# Shaping a minibinder for a MOSC domain-containing protein

The target is a MOSC domain-containing protein from Dermatophilaceae, or possibly one domain of it.

Target sequence: MSEQAQGPVVVTVAIYPTKGEAGQTLDAADIEAQGLAGDRRKKRPVHLVGAGETPETTRANLFLDLTDDQLGALLEHTVRVGDAALFISERPTGCPGVYAVVAESGRVAVGDHLTILPGSPA

Starting binder, the first reference: SIRVDVEVDGDRVRVRYESGEITLEAKEQYGYYVAFARLRDRRDREYNLHIIYREKDGKRKLYVYLERVR

Predicted starting complex, target first:
Amino acid sequence: MSEQAQGPVVVTVAIYPTKGEAGQTLDAADIEAQGLAGDRRKKRPVHLVGAGETPETTRANLFLDLTDDQLGALLEHTVRVGDAALFISERPTGCPGVYAVVAESGRVAVGDHLTILPGSPA
Amino acid sequence: SIRVDVEVDGDRVRVRYESGEITLEAKEQYGYYVAFARLRDRRDREYNLHIIYREKDGKRKLYVYLERVR
Repeated sequence: MSEQAQGPVVVTVAIYPTKGEAGQTLDAADIEAQGLAGDRRKKRPVHLVGAGETPETTRANLFLDLTDDQLGALLEHTVRVGDAALFISERPTGCPGVYAVVAESGRVAVGDHLTILPGSPA
Repeated sequence: SIRVDVEVDGDRVRVRYESGEITLEAKEQYGYYVAFARLRDRRDREYNLHIIYREKDGKRKLYVYLERVR
């Protein structure tokens, strides 16, 4: 009862190499400062969404098994996902989920868990 | 646990902790400065230090996260 499993899991990893075309789902991707390898360049490098979304409903990169409200509660937290660390920076306008900037580059895979790094503003 | 004191000036980050002082160069991403360091305390424990900050309208917001490596 007191010991929960690890945090939410990455269900889908997707990239969208070409604007206006269907995306690609991947088993894993490298996340760099500019976003996921193979994704087209954007000003917002990583888009995370919660349960109920697919690459066809929202062109996001990481699909997690938590609610949109739970995901929004991560604003201004840094999370570990696989080997990457992401600072959850803002809500998009007009679509679900959150955007993140990359605090530490690394590989993320389907089945990786999201954990919240301890810390607070100094 | 390890305590850190973080000071920022432009893209320069100064970190003081029990085992010393380091200076980092932050990279700017989407209006935030982002810096990373691996620190080691006196008991040889390792930590990932993540620093995120921005300056807006003359005000500064600073976020400091520590993660025990093991």

All structures and binding effects described here come from computation rather than measurement.

## Step 1

Q: Would one expect the binder's p.Lys61Ile variant to bind less well than the reference?

A: Yes, weaker binding is predicted. Binder Lys61 forms a salt bridge with target Glu76, whereas uncharged isoleucine finds no lasting partner. Losing that charge pair probably explains the drop, and the reference stays.

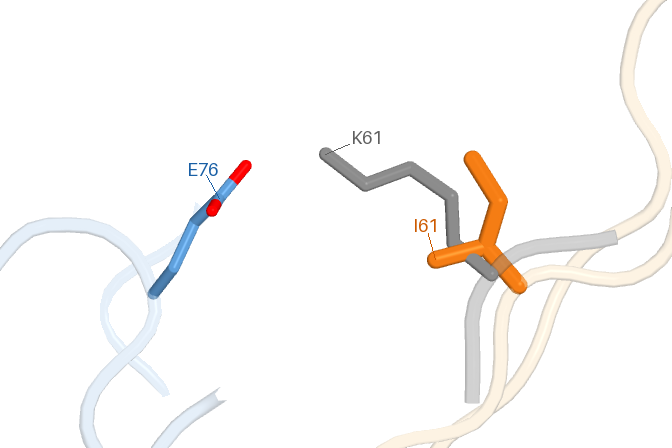
Binder p.Lys61Ile beside target Glu76, with the old side chain gray, the new one orange and the target blue. Only one of the repeated predictions is pictured each time, with dashes for its possible hydrogen bonds; a bond that most other predictions lack is treated as absent in the text.

## Step 2

Q: Which direction does predicted affinity move with p.Val34Thr?

A: Downward. Binder Val34, on strand 5, rests against target Ala103, while threonine only grazes target Val101 and Val102. Binder Tyr32 gains a hydrogen bond to the backbone of target Ser89, but swapping a methyl for a hydroxyl seems ill-suited to this nonpolar spot. Valine stays.

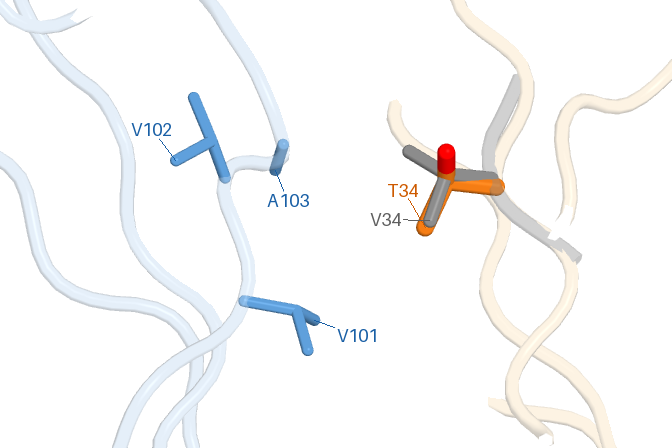
Binder p.Val34Thr with target Val101, Val102 and Ala103.

## Step 3

Q: Does p.Val34Phe/p.Asn48Glu/p.Glu67Trp hurt or help modelled binding?

A: It hurts greatly, and the reference stands. In the reference, binder Val34 meets target Ala103, binder Glu67 pairs with target Arg80, and binder Asn48 brushes target Arg80 and Glu104. The variant cannot be placed reliably. Crowding, charge repulsion and a lost salt bridge are all possible causes.

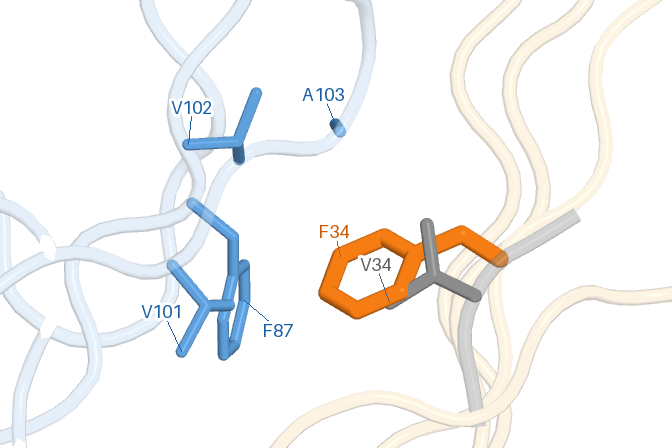
Binder p.Val34Phe with target Phe87, Val101 and Ala103.

## Step 4

Q: Would one expect p.His50Phe to weaken binding?

A: No, better binding is expected. Binder His50, on strand 6, lies against target Glu104. Phenylalanine keeps that contact and also reaches target Ala85, Ala103 and Leu117, a hydrophobic patch that likely prefers a nonpolar ring. This variant becomes the reference.

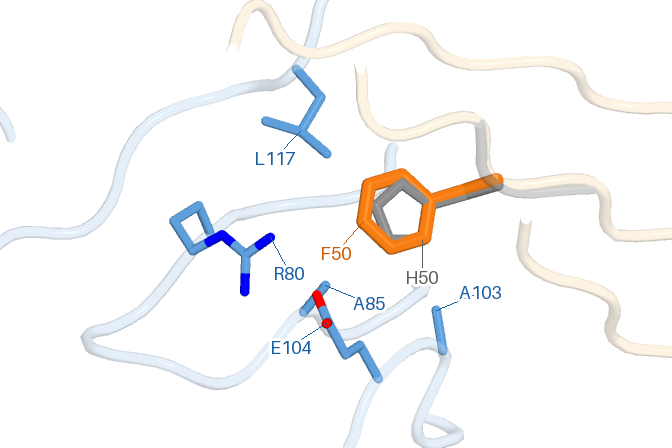
Binder p.His50Phe with target Ala85, Ala103, Glu104 and Leu117.

## Step 5

Q: Where does computed affinity go with p.Tyr30Val/p.Phe36Asn/p.Glu67Asp?

A: Downward, so none is kept. At binder loop position 30, valine retains target Arg44 and Val101 but loses Lys43 and Pro45. Binder Asp67 preserves the salt bridge to target Arg80, while binder Asn36 and Gln29 gain hydrogen bonds to the target backbone. Reduced loop packing may outweigh those gains, though no substitution is isolated.

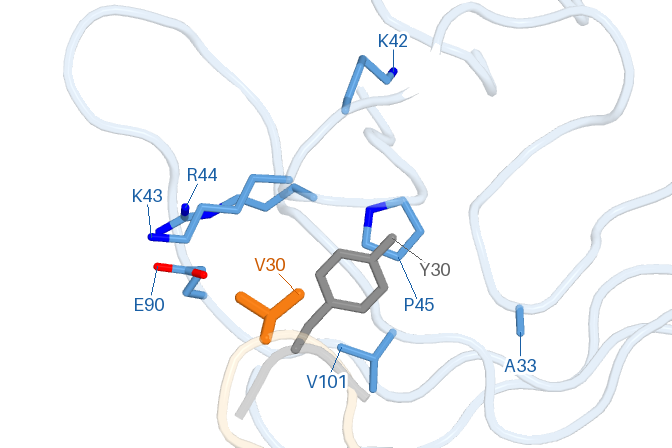
Binder p.Tyr30Val with target Lys43, Arg44, Pro45 and Val101.

## Step 6

Q: Is p.Tyr63Ser predicted to hurt or help binding?

A: To hurt. Binder Tyr63, on strand 7, hydrogen-bonds to target Glu76 and lies against both it and target Phe87. Serine merely skims that phenylalanine, apparently too short to put its own hydroxyl to use. Tyrosine stays.

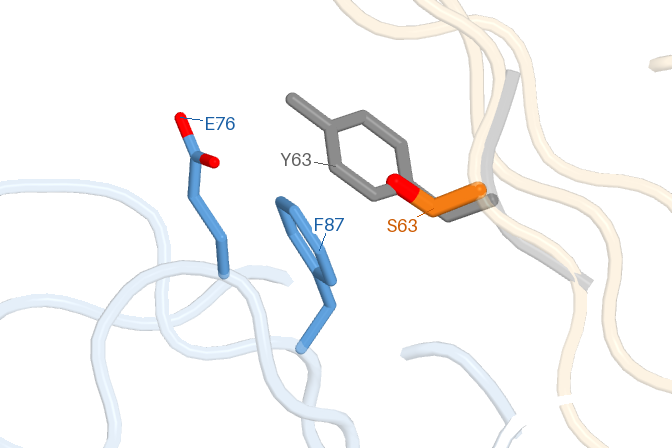
Binder p.Tyr63Ser with target Glu76 and Phe87.

## Step 7

Q: Is poorer binding expected from p.Tyr65Phe?

A: No, better binding is predicted. Binder residue 65 loses its hydrogen bond to the backbone of target Glu76, yet its ring remains against target His77, Thr78, Phe87 and Gly119. Perhaps that bond does not repay the cost of stripping water from the hydroxyl. This is the new reference.

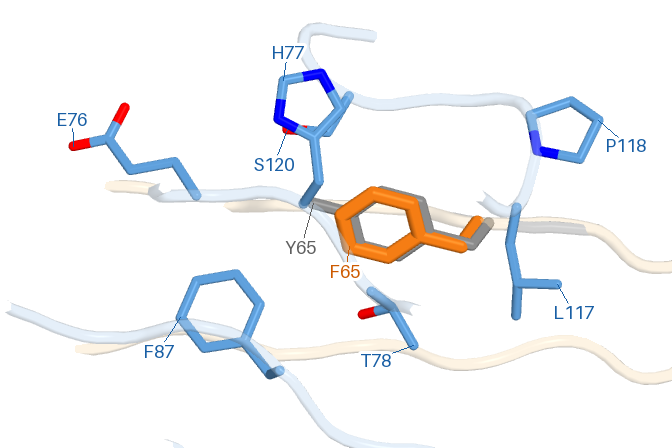
Binder p.Tyr65Phe with target Glu76, His77, Thr78 and Phe87.

## Step 8

Q: Which way does predicted affinity move with p.Ile2Leu/p.Phe36Ile/p.Ile51Val?

A: Upward, and all three enter the reference. Binder positions 2 and 51 have no persistent target contact before or after. Binder Phe36 grazes target Glu104, and its replacement grazes Ala103 too. Elsewhere, binder Leu62 settles against target Ala122, and binder Glu67 is no longer close to the like-charged target Glu104. These shifts may help, but no single substitution can be credited.

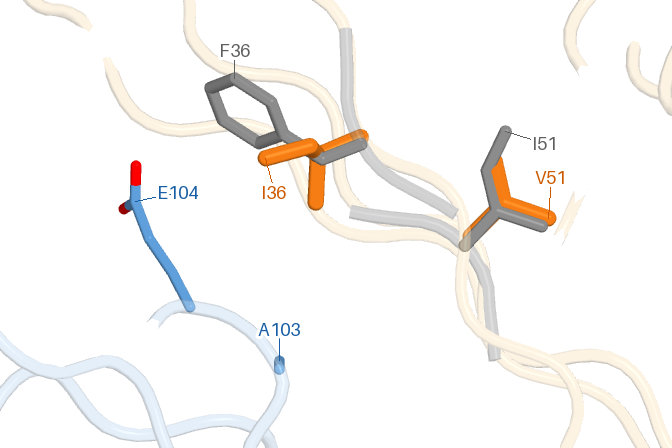
Binder p.Phe36Ile/p.Ile51Val with target Ala103 and Glu104.

## Step 9

Q: Does p.Ala37Ser hurt or help computed binding?

A: Neither, to any clear degree. At this position on binder strand 5, alanine and serine both lack a lasting target contact, so the added hydroxyl presumably has little to offer. The reference is unchanged.

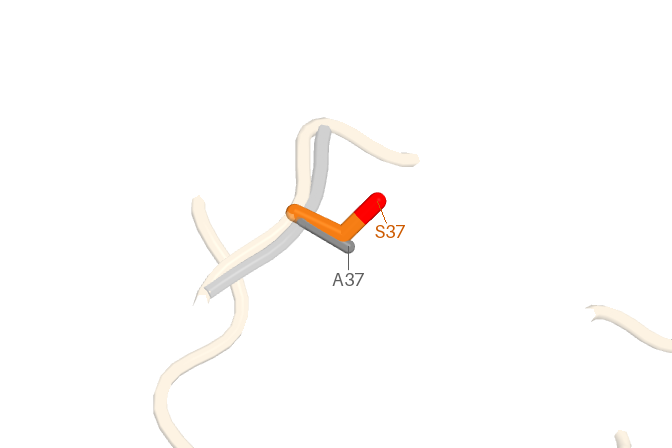
Binder p.Ala37Ser, with no target residue near enough to draw.

## Step 10

Q: Would one expect p.Tyr30Val/p.Tyr63Ser/p.Leu66Glu to bind less well than the reference?

A: Yes, weaker binding is predicted, and the reference holds. Binder residue 30 trades target Gln34, Lys43 and Pro45 for Val101, and binder residue 63 lets go of target Glu76 and Phe87. Binder Glu66 keeps the backbone hydrogen bond to target Pro118 and adds a bond to Ser120. Step 6 suggests that losing binder Tyr63 contributes.

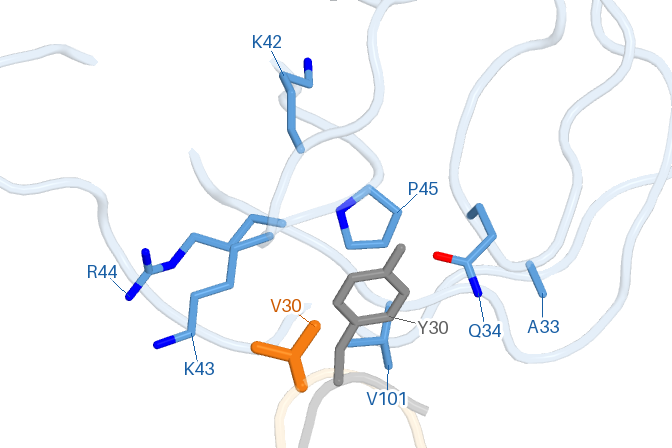
Binder p.Tyr30Val with target Gln34, Lys43, Pro45 and Val101.

## Step 11

Q: Which direction does modelled affinity take with p.Phe50Ser?

A: Steeply downward. Binder Phe50 covers target Ala85, Ala103 and Leu117, while the serine variant yields no trustworthy complex. A small polar side chain probably leaves this hydrophobic patch unfilled. Phenylalanine stays.

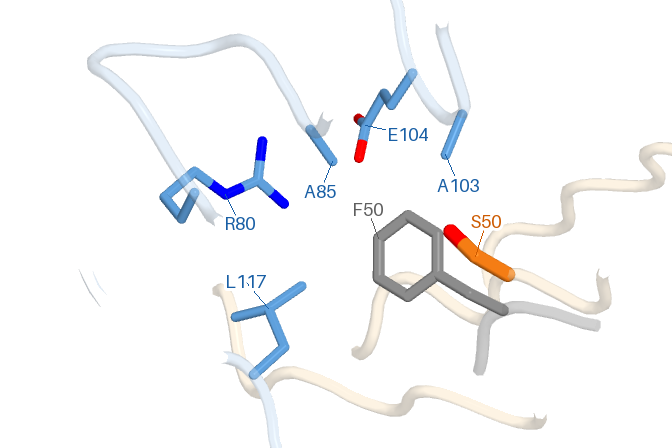
Binder p.Phe50Ser with target Ala85, Ala103 and Leu117.

## Step 12

Q: Does p.Gln29Tyr/p.Phe50Trp/p.Val64Gln hurt or help predicted binding?

A: It hurts badly, and nothing carries forward. In the reference, binder Gln29 lightly meets target Ala33, Val101 and Val102, binder Phe50 fills its patch, and binder Val64 shares a backbone hydrogen bond with target Ser120. Tryptophan may be too bulky, but the variant's placement is too uncertain to identify a cause.

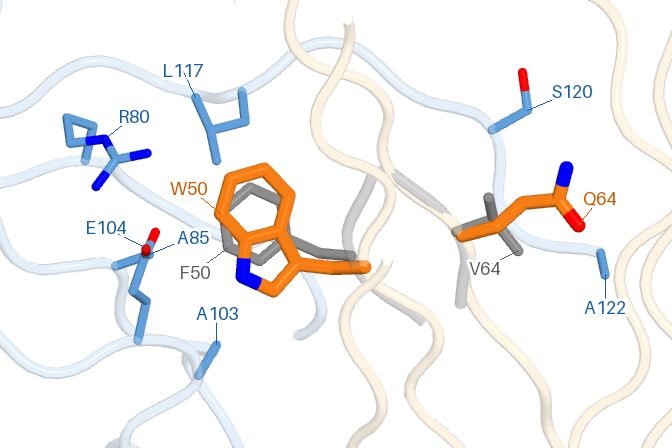
Binder p.Phe50Trp/p.Val64Gln with target Ala85, Ala103, Leu117 and Ser120.

## Step 13

Q: Is p.Leu39Ile predicted to bind less well than the reference?

A: No, comparable binding is expected. This exchanges similar hydrophobic side chains on binder strand 5, and neither steadily engages the target. The reference keeps leucine.

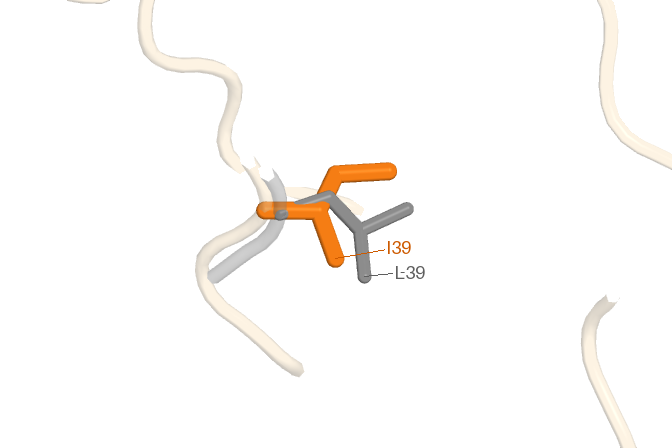
Binder p.Leu39Ile, with no target residue within drawing range.

## Step 14

Q: Where does computed affinity move with p.Asn48Thr?

A: It stays about level. Binder Asn48 only brushes target Arg80, so threonine probably gives up little by losing touch. Binder Tyr63 picks up contact with target Pro121 without evident net benefit, and the reference remains.

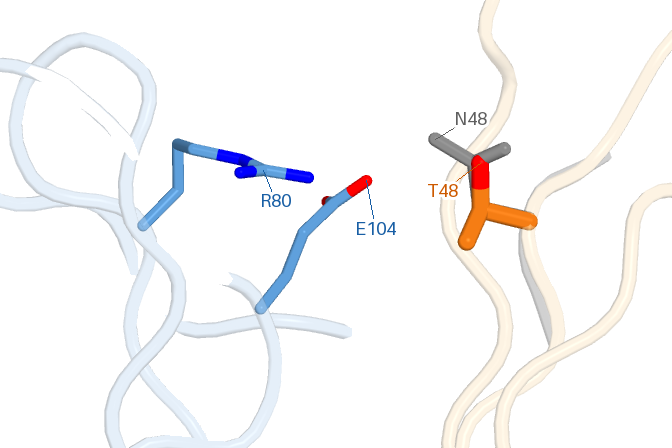
Binder p.Asn48Thr with target Arg80 and Glu104.

## Step 15

Q: Is p.Gln29Tyr/p.Phe65Leu/p.Leu66Ile predicted to hurt or help binding?

A: To hurt severely, so the reference stays. There, binder Phe65 nestles among target His77, Thr78, Phe87 and Leu117 through Gly119, binder Leu66 bonds through its backbone to target Pro118, and binder Gln29 is peripheral. No dependable arrangement emerges for the variant. Losing the ring may matter, but p.Gln29Tyr also features in step 12, so the cause remains open.

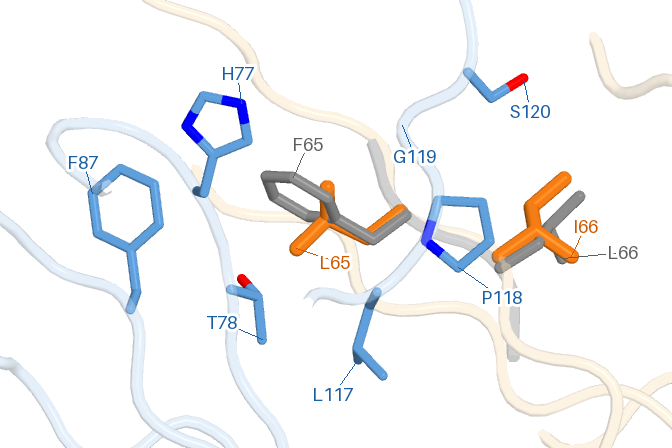
Binder p.Phe65Leu/p.Leu66Ile, overlaid on the earlier design's pose, with target His77, Thr78, Phe87 and Pro118.

## Step 16

Q: Would one expect p.Val4Ile/p.Val34Ala/p.Phe50Trp to bind less well than the reference?

A: Yes, far weaker binding is predicted, and none is retained. Binder residue 4 loses its faint contact with target Ser120 and Pro121, and binder residue 34 no longer reaches target Ala103. Binder Trp50 keeps the phenylalanine's partners and adds target Arg80. A gap at 34 or strain at 50 could be responsible; wider contact need not mean a better fit.

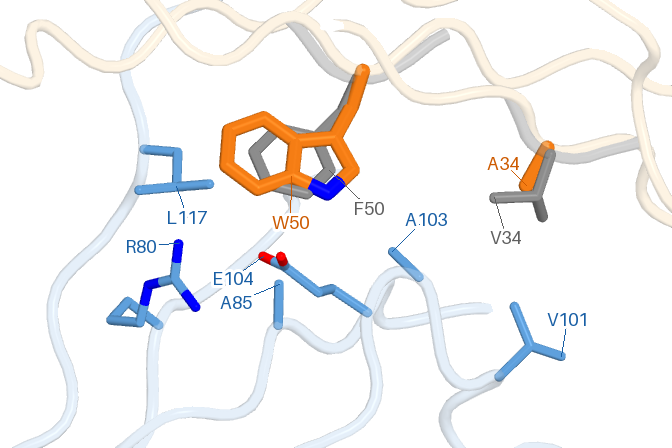
Binder p.Val34Ala/p.Phe50Trp with target Arg80, Ala85, Ala103 and Leu117.

## Step 17

Q: Which way does predicted affinity move with p.Tyr32Gln?

A: Sharply downward. Binder Tyr32 lies across target Phe87, Ser89 and Val101. With glutamine, the binder docks differently and this residue only skims target Ala73 and His77, suggesting that the ring helps set the orientation. Tyrosine stays.

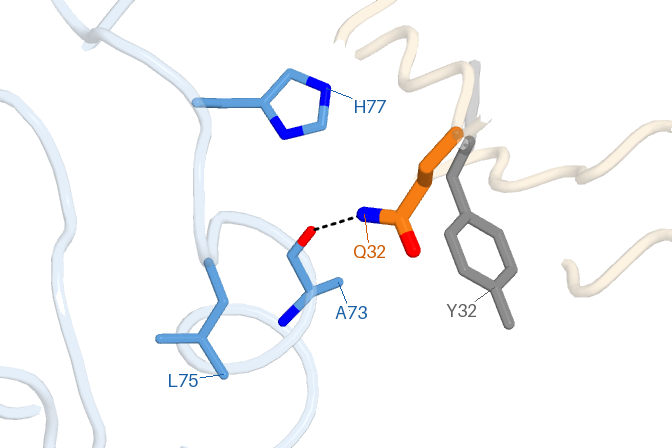
Binder p.Tyr32Gln, with the old binder overlaid on the new pose, near target Ala73, Leu75 and His77.

## The resulting design

The best design is the reference from step 8, predicted to bind far better than the start, with a confidently modelled interface. It carries p.Ile2Leu/p.Phe36Ile/p.His50Phe/p.Ile51Val/p.Tyr65Phe.

Final sequence: SLRVDVEVDGDRVRVRYESGEITLEAKEQYGYYVAIARLRDRRDREYNLFVIYREKDGKRKLYVFLERVR

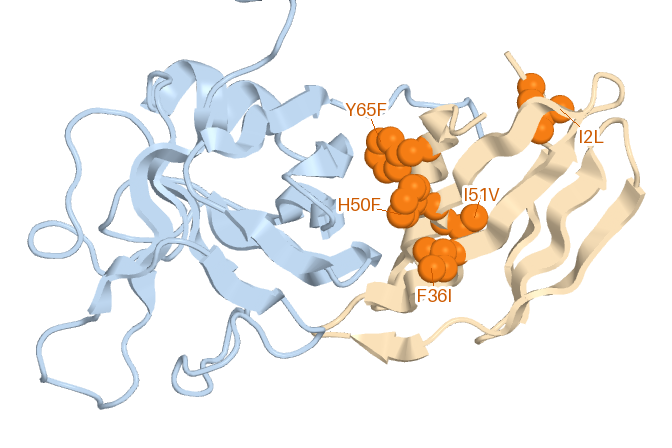
The whole final complex, with the target pale blue, the binder pale orange and side chains that differ from the start as orange spheres.

## What this target wants from a binder

The predictions favor a sheet face rich in aromatic side chains. Phenylalanine suits binder position 50, over target Ala85, Ala103 and Leu117, and binder position 65, beside target His77 and Thr78. Binder Tyr32, Ile52, Tyr63 and Phe65 gather around target Phe87, and binder Val34 supplies a compact nonpolar contact with target Ala103. Binder Tyr30 also seems useful, though it is replaced only alongside other substitutions.

Polar contacts complete the modelled interface. The backbones of binder Val64 and Leu66 pair with target Ser120 and Pro118, binder Tyr63 hydrogen-bonds to target Glu76, and an acidic side chain at binder position 67 meets target Arg80. Lysine is favored over isoleucine at binder position 61 in the starting design, although its salt bridge is not among the final contacts.

The predictions argue against serine at binder positions 50 and 63, glutamine at 32 and threonine at 34. Combinations that resize binder Val34, shrink Phe65 or put tryptophan at 50 fare very poorly, while conservative single substitutions at 37, 39 and 48 make little difference.